# Reading a leucine-and-arginine face on RecX

This site poses a mixed chemical problem: a greasy strip of leucine and isoleucine runs along a helix, but positive, negative and polar groups crowd around it. A binder must cover the grease without leaving charges unanswered. The target is the regulatory protein RecX from a Saprospiraceae bacterium, possibly one domain of it; RecX proteins are best known for regulating the recombinase RecA.

Target sequence: MIDPKKKQQILRYCAGQDRSHLEVRLKLIQLKIYGADLESVLTELIQQDFLNEERFARSFVRGKFRMKGWGREKIARELARHELSDYIMRRAWQEIDEEEYRTSAQDQATKIAQPFISSRLPAPQIRKKVYDALRRRGFEHDIVWNAVETLEIEE

Starting binder sequence: DEDEEEEDEEFDEELAAYAAEMPDPQGRVEALIYLIEVRLQAAKQGPRPRSYYIRRLERTLRRLRRARAELEAQ

Predicted structure:
Amino acid sequence: MIDPKKKQQILRYCAGQDRSHLEVRLKLIQLKIYGADLESVLTELIQQDFLNEERFARSFVRGKFRMKGWGREKIARELARHELSDYIMRRAWQEIDEEEYRTSAQDQATKIAQPFISSRLPAPQIRKKVYDALRRRGFEHDIVWNAVETLEIEE
Amino acid sequence: DEDEEEEDEEFDEELAAYAAEMPDPQGRVEALIYLIEVRLQAAKQGPRPRSYYIRRLERTLRRLRRARAELEAQ
């Protein structure tokens, strides 16, 4: 029924990286698999645990936070297109320990500030540069404000 | 509000990107139908009525379903 070559392509796609239902559905459509055939392949992938949307979400959140240093707002923006359920997202956020999250923002703030401190930039300017950088990395206002307040900078 | 308008614009850009990756007209139509159906359900379940946006999506969906039917008849 399904072309064995196409079946192998979708299996490799799922095995290489955890995938969302959206990603797998669109890959199947790209392989010209639609309708009942698409649903059958999707069901098989889920039953064989090649496809697990909670695993995708948890892996994405953990990886972006720990490996890329992203804050929750940036992670959420990048996950939005996958249309993950609120239930799955609540479980995915559990991958981020709140104390580790605040510590990561503080550590990143220190690293961002260091060249400006060395250049003797005025403290208000350093704080603004750090604030803006952490906001771009997706950390919330209160987290960024706390990290900036803990910087040791001569006034 | 501005967050919803930005999200809507991002969705339109995602539609175009996914459609461009499809190798043929049927794949493009199938992908667009699926993406719009998911978005439409989310918009209807949201905390505020988005009736203009919902009607726009429904109109687009009708056009795409018609196009799919025409492609299948060939």

The structures and the binding outcomes alike are computed, by a model that judges predicted interfaces; nothing here is measured.

On the target, L22, L26 and I29 form the greasy strip, with R25 and Q30 on the same stretch. R81 and E83 add charge, and K32 and Y34 lie in a loop. The binder, a 74-residue minibinder, meets this surface with two helices and the loop joining them. Each step makes its mutations in the working design, the best version so far.

## The two helices and the polar rim

Problem: Q26 sits on the binder's helix 2. I'd be much obliged if you could tell me whether Q to M at position 26 improves the binder's affinity for the target.

Solution: No, predicted affinity drops, and the working design stays as it was. Q26 rests against the target's Y34, whereas the model cannot settle on a position for M26. Perhaps the polar amide suits the rim of a tyrosine better than a greasy, flexible chain does.

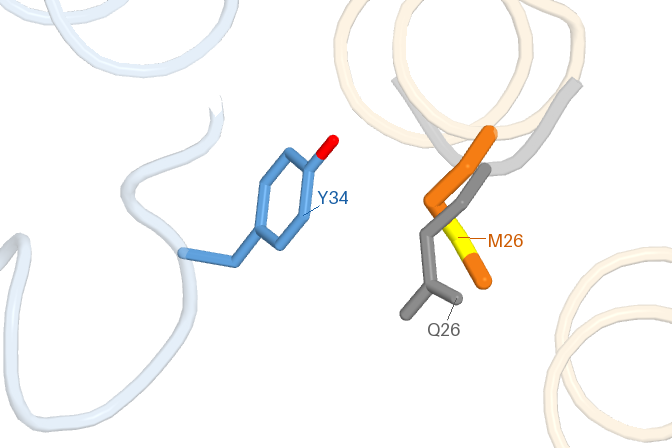
Q to M at position 26, shown with the target's Y34. These views use one predicted model apiece and draw its polar contacts as dashes; some don't hold up in repeat predictions, and the text doesn't count them.

Problem: Y18 is a large aromatic residue on helix 1. We would like to know, if possible, whether Y to L at position 18 should be considered a downgrade from the working design.

Solution: No, it is predicted to be essentially a lateral move, and the mutation is not kept. Y18 lies against the target's L26 and hydrogen-bonds to R81. L18 keeps the leucine contact but cannot make that bond. Meanwhile the binder's E14 forms a salt bridge with R81, which may offset the loss.

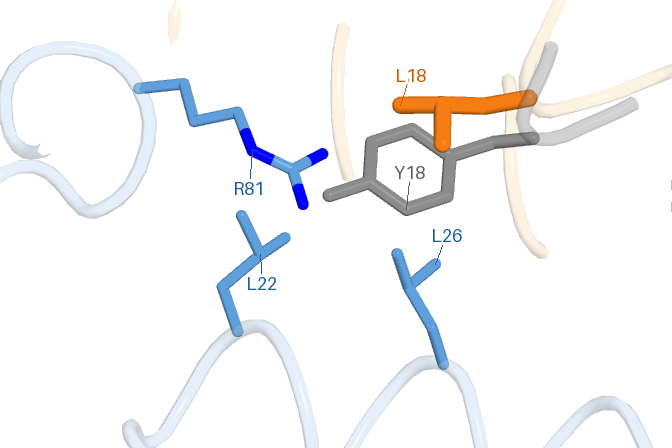
Y to L at position 18, shown with the target's L22, L26 and R81.

Problem: E21 is an acidic residue near the end of helix 1. If it isn't too much trouble, could you let me know whether E to K at position 21 is likely to hurt the interaction?

Solution: No, it should actually help, according to the model, and K21 joins the working design. The side chain itself explains little, since both E21 and K21 only graze the target's Q30. The changes are nearby: the binder's E14 and D24 gain salt bridges with R81 and K32, and P23 now touches K32, while M22 lets go of L26. Removing a negative charge may have eased the binder's own crowded acidity, but the contacts do not prove it.

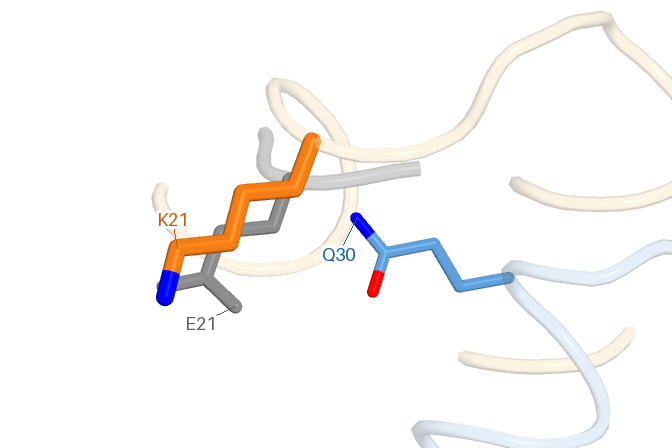
E to K at position 21, shown with the target's Q30.

## The leucine face

Problem: L35 is a greasy residue on helix 2. Does L to K at position 35 improve the predicted affinity?

Solution: No, predicted affinity drops steeply, and L35 stays. The leucine packs against the target's L26, grease on grease. The model finds no dependable placement for K35. A likely reason is that a charged chain gains little beside leucine and pays to leave water.

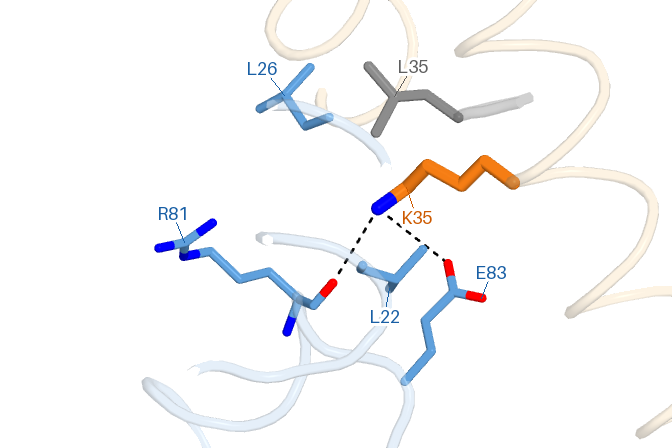
L to K at position 35, shown with the target's L22, L26, R81 and E83.

Problem: Next door on helix 2, the binder's Y34 carries a ring with a hydroxyl. Should Y to F at position 34, which removes only that hydroxyl, be considered a downgrade?

Solution: No, the prediction is a sideways move, so the tyrosine remains for now. The binder's Y34 covers the target's L22 and R25; F34 covers both and reaches L26 as well. The ring appears to do most of the work, with the hydroxyl mattering little here.

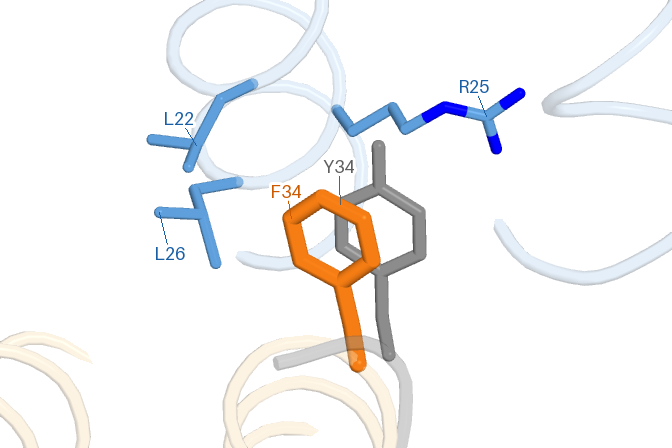
Y to F at position 34 of the binder, shown with the target's L22, R25 and L26.

Problem: Position 18 on helix 1 returns, this time with a polar replacement. Is Y to Q at position 18 likely to hurt the interaction with the target?

Solution: No, it is expected to help, and Q18 enters the working design. In the current version Y18 touches the target's L26 without its earlier bond to R81, and Q18 keeps that same contact. The contact list therefore does not explain the gain. One possibility is that a slimmer, polar chain suits a spot that is only partly greasy.

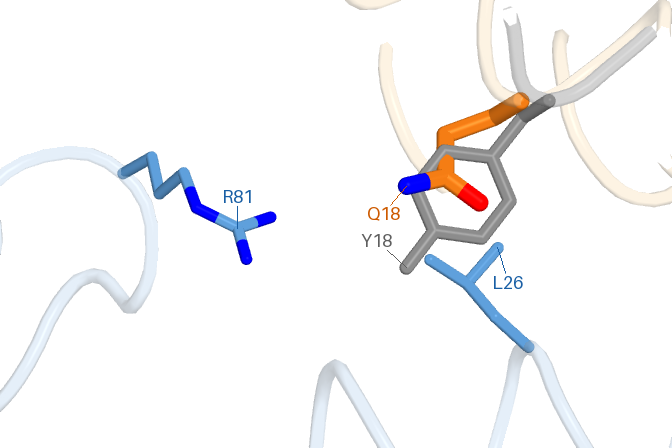
Y to Q at position 18, shown with the target's L26 and R81.

Problem: Three mutations now come together: D to S at position 1, in the loose start of the chain; G to A at position 27, early in helix 2; and Y to F at position 34, further along that helix. Would the trio improve the binder's affinity?

Solution: Yes, predicted affinity improves, and all three are carried forward. S1, like D1, has no lasting contact with the target. G27 only brushes the target's I29 and Y34, while A27 settles against that Y34. The binder's F34 keeps L22 and R25 and adds L26. Y to F alone was neutral in an earlier working design, but no test separates the three here, so the credit stays shared. Alanine also generally favors helix more than glycine does.

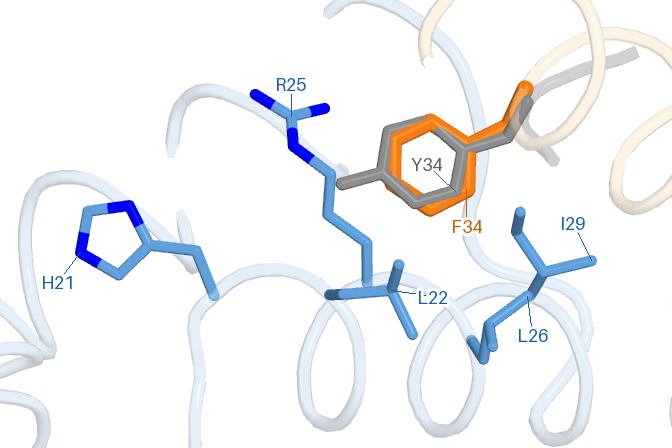
Y to F at position 34 of the binder, from the three-mutation step, shown with the target's H21, L22, R25, L26 and I29.

Problem: L35 comes up again, now with an aromatic in place of the leucine. Should L to F at position 35 be considered a downgrade from the working design?

Solution: Yes, a severe one by prediction, and L35 is retained. Both L35 and F35 rest on the target's L26, so the contact list alone does not account for the fall. The bulkier ring may simply fit poorly in a space that leucine fills.

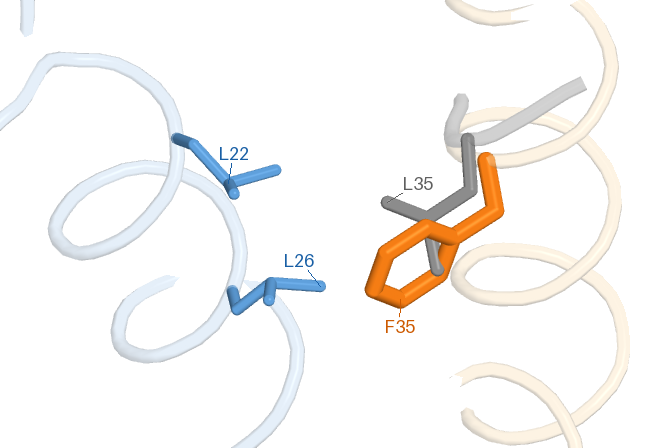
L to F at position 35, shown with the target's L22 and L26.

## The start of helix 2, the loop and the arginine edge

Problem: A27 is a small residue facing the target from helix 2. Is A to L at position 27 likely to hurt the interaction?

Solution: Yes, the model expects it to hurt badly, and A27 stays. The alanine sits against the target's Y34, but L27 has no position the model can trust. Size is the probable trouble: a methyl group fits where a longer branched chain may not.

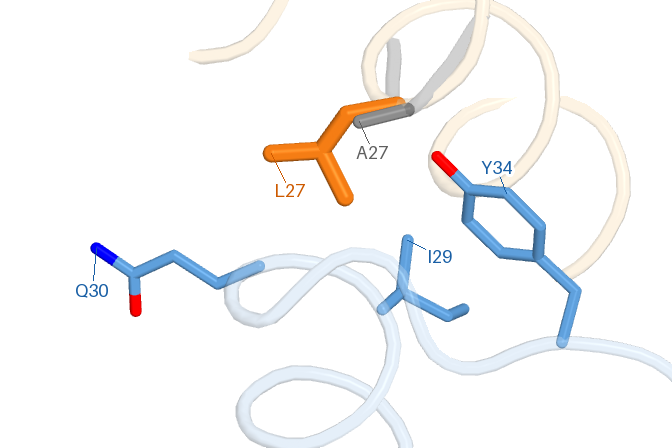
A to L at position 27, with the variant laid onto the earlier design's pose, shown with the target's I29, Q30 and Y34.

Problem: Position 18 now holds glutamine. Does Q to L at position 18, trading a polar chain for a greasy one, improve the affinity?

Solution: No, predicted affinity falls sharply, and Q18 is kept. Q18 lies along the target's L26, yet L18 hardly meets it. Elsewhere, K21 loses the hydrogen bond its backbone makes to Q30, and M22 loses I29. Leucine was neutral in place of tyrosine earlier, so grease is not always penalized here; in the present setting, the polar chain seems the better match.

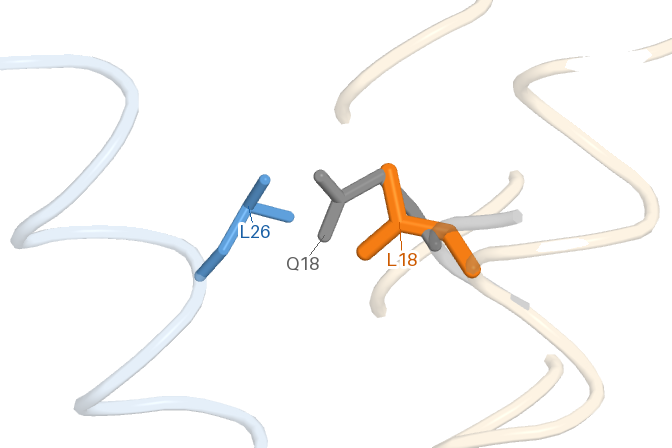
Q to L at position 18, shown with the target's L26.

Problem: E14, on helix 1, is acidic. Should E to M at position 14, which gives up the charge for a greasy chain, be considered a downgrade?

Solution: No, it is modelled as an even trade, and E14 stays in the working design. E14 forms a salt bridge with the target's R81; M14 lies against the same arginine instead. Contact with the long arginine chain may make up for the lost charge pairing.

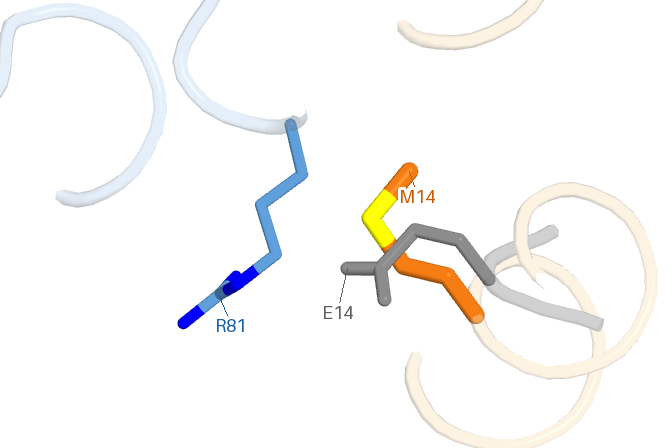
E to M at position 14, shown with the target's R81.

Problem: P23 is a compact, rigid residue in the loop between the helices. Is P to Y at position 23 likely to hurt the interaction?

Solution: Yes, the predicted harm is large, and the proline remains. P23 touches the target's Q30 and K32, but Y23 holds no steady contact. Q18 also loses L26, K21 its backbone bond to Q30, and M22 its hold on I29. New contacts from D24 to K32 and F34 to I29 do not compensate. The big ring probably disturbs a loop that proline keeps compact.

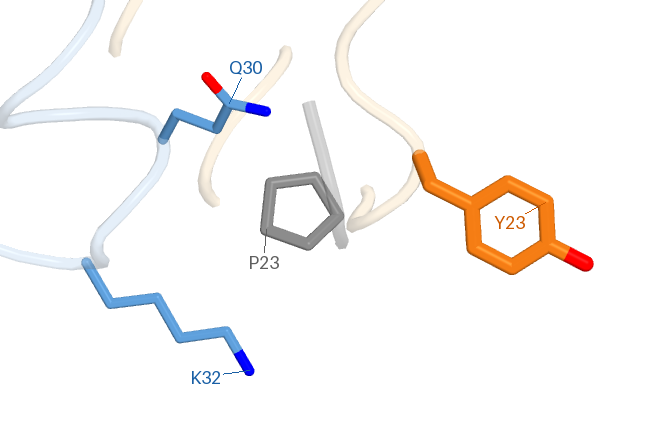
P to Y at position 23, shown with the target's Q30 and K32.

## From the arginine edge back to the greasy strip

Problem: Position 14 is tried once more, this time with a ring. Does E to F at position 14 improve the affinity of the binder?

Solution: Yes, predicted affinity improves, and F14 joins the working design. E14 has only its salt bridge with the target's R81. F14 stacks against R81 and also covers L22 and L26. Methionine reached only the arginine and broke even, so the added leucine coverage is a plausible source of the gain.

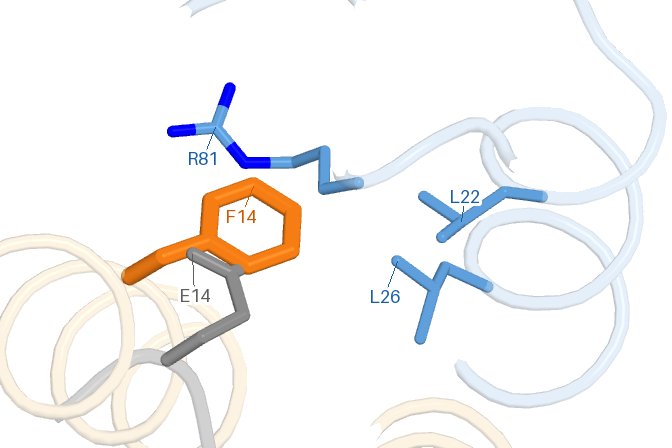
E to F at position 14, shown with the target's L22, L26 and R81.

Problem: V38 sits farther along helix 2. Should V to F at position 38 be considered a downgrade from the working design?

Solution: No, the model calls it roughly level, and V38 stays. The valine touches the target's E83; F38 adds L22 and H82, and F34 gains I29. More contact brings no predicted benefit, perhaps because a greasy ring gains little beside the charged E83.

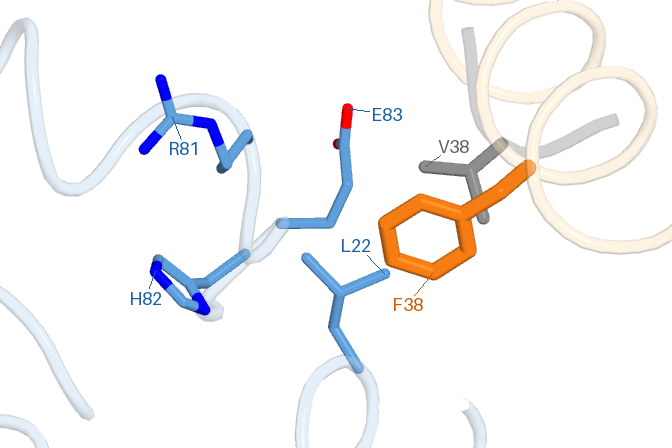
V to F at position 38, shown with the target's L22, R81, H82 and E83.

Problem: M22 is a long, flexible residue in the loop. Is M to I at position 22, a shorter and stiffer chain, likely to hurt the interaction?

Solution: Yes, it is predicted to hurt, and M22 is kept. M22 covers the target's I29 and Q30, while I22 has no lasting contact. F14 also loses L26, and P23 loses Q30 and K32. Other residues pick up I29 and K32, but not enough to compensate. Isoleucine is probably too short to reach.

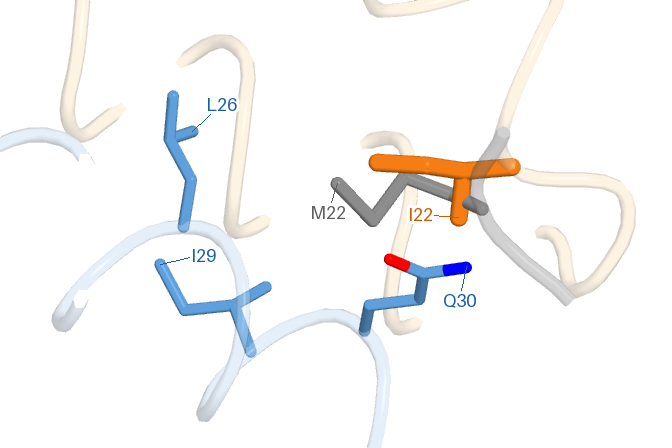
M to I at position 22, shown with the target's L26, I29 and Q30.

Problem: The binder's F34 is an aromatic residue in the middle of helix 2. Does F to S at position 34 improve the affinity?

Solution: No, predicted affinity drops heavily, and F34 stays. The ring spans the target's L22, R25 and L26. S34 only skims R25 and I29, and F14 loses L26 too. A small polar side chain likely leaves the greasy strip uncovered.

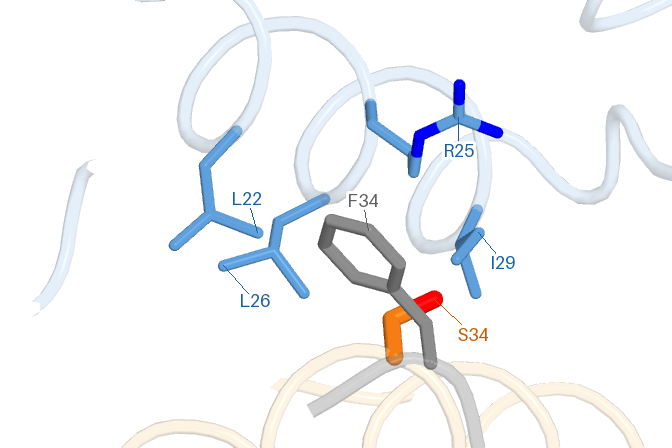
F to S at position 34 of the binder, shown with the target's L22, R25, L26 and I29.

## The whole interface

The best design overall is the one set by E to F at position 14. It also carries D1S, Y18Q, E21K, G27A and Y34F, and it is predicted to bind far better than the start.

Final binder sequence: SEDEEEEDEEFDEFLAAQAAKMPDPQARVEALIFLIEVRLQAAKQGPRPRSYYIRRLERTLRRLRRARAELEAQ

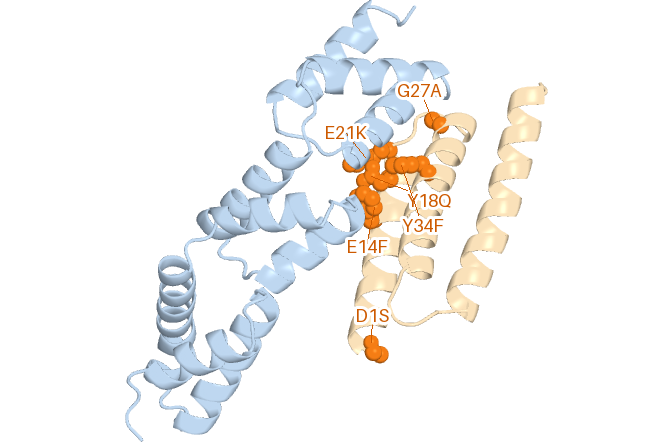
The whole final complex, with the target pale blue, the binder pale orange and the side chains that differ from the start as orange spheres.

## What this target wants from a binder

The predictions favor a greasy core over the target's L22 and L26. Position 34 needs an aromatic ring: tyrosine and phenylalanine serve about equally, while serine fails. Position 35 wants leucine, neither charged nor aromatic. At position 14 phenylalanine is favored, with glutamate and methionine level behind it.

Around that core, fit and polarity count. Glutamine is the best choice tried at position 18, and at position 26 it is preferred to methionine. Position 22 wants methionine's reach toward I29 and Q30, and position 23 wants compact proline. Position 27 should stay small beside the target's Y34: leucine is strongly disfavored, though alanine's edge over glycine was never tested alone. Valine suffices at position 38.

Charge needs placing with care. Lysine at position 21 is favored, for reasons the contacts leave open, and D24 pairs with the target's K32, though D24 itself was never varied. The things to avoid are a charge against the leucines, bulk at positions 23, 27 and 35, and the assumption that more contact always means stronger predicted binding.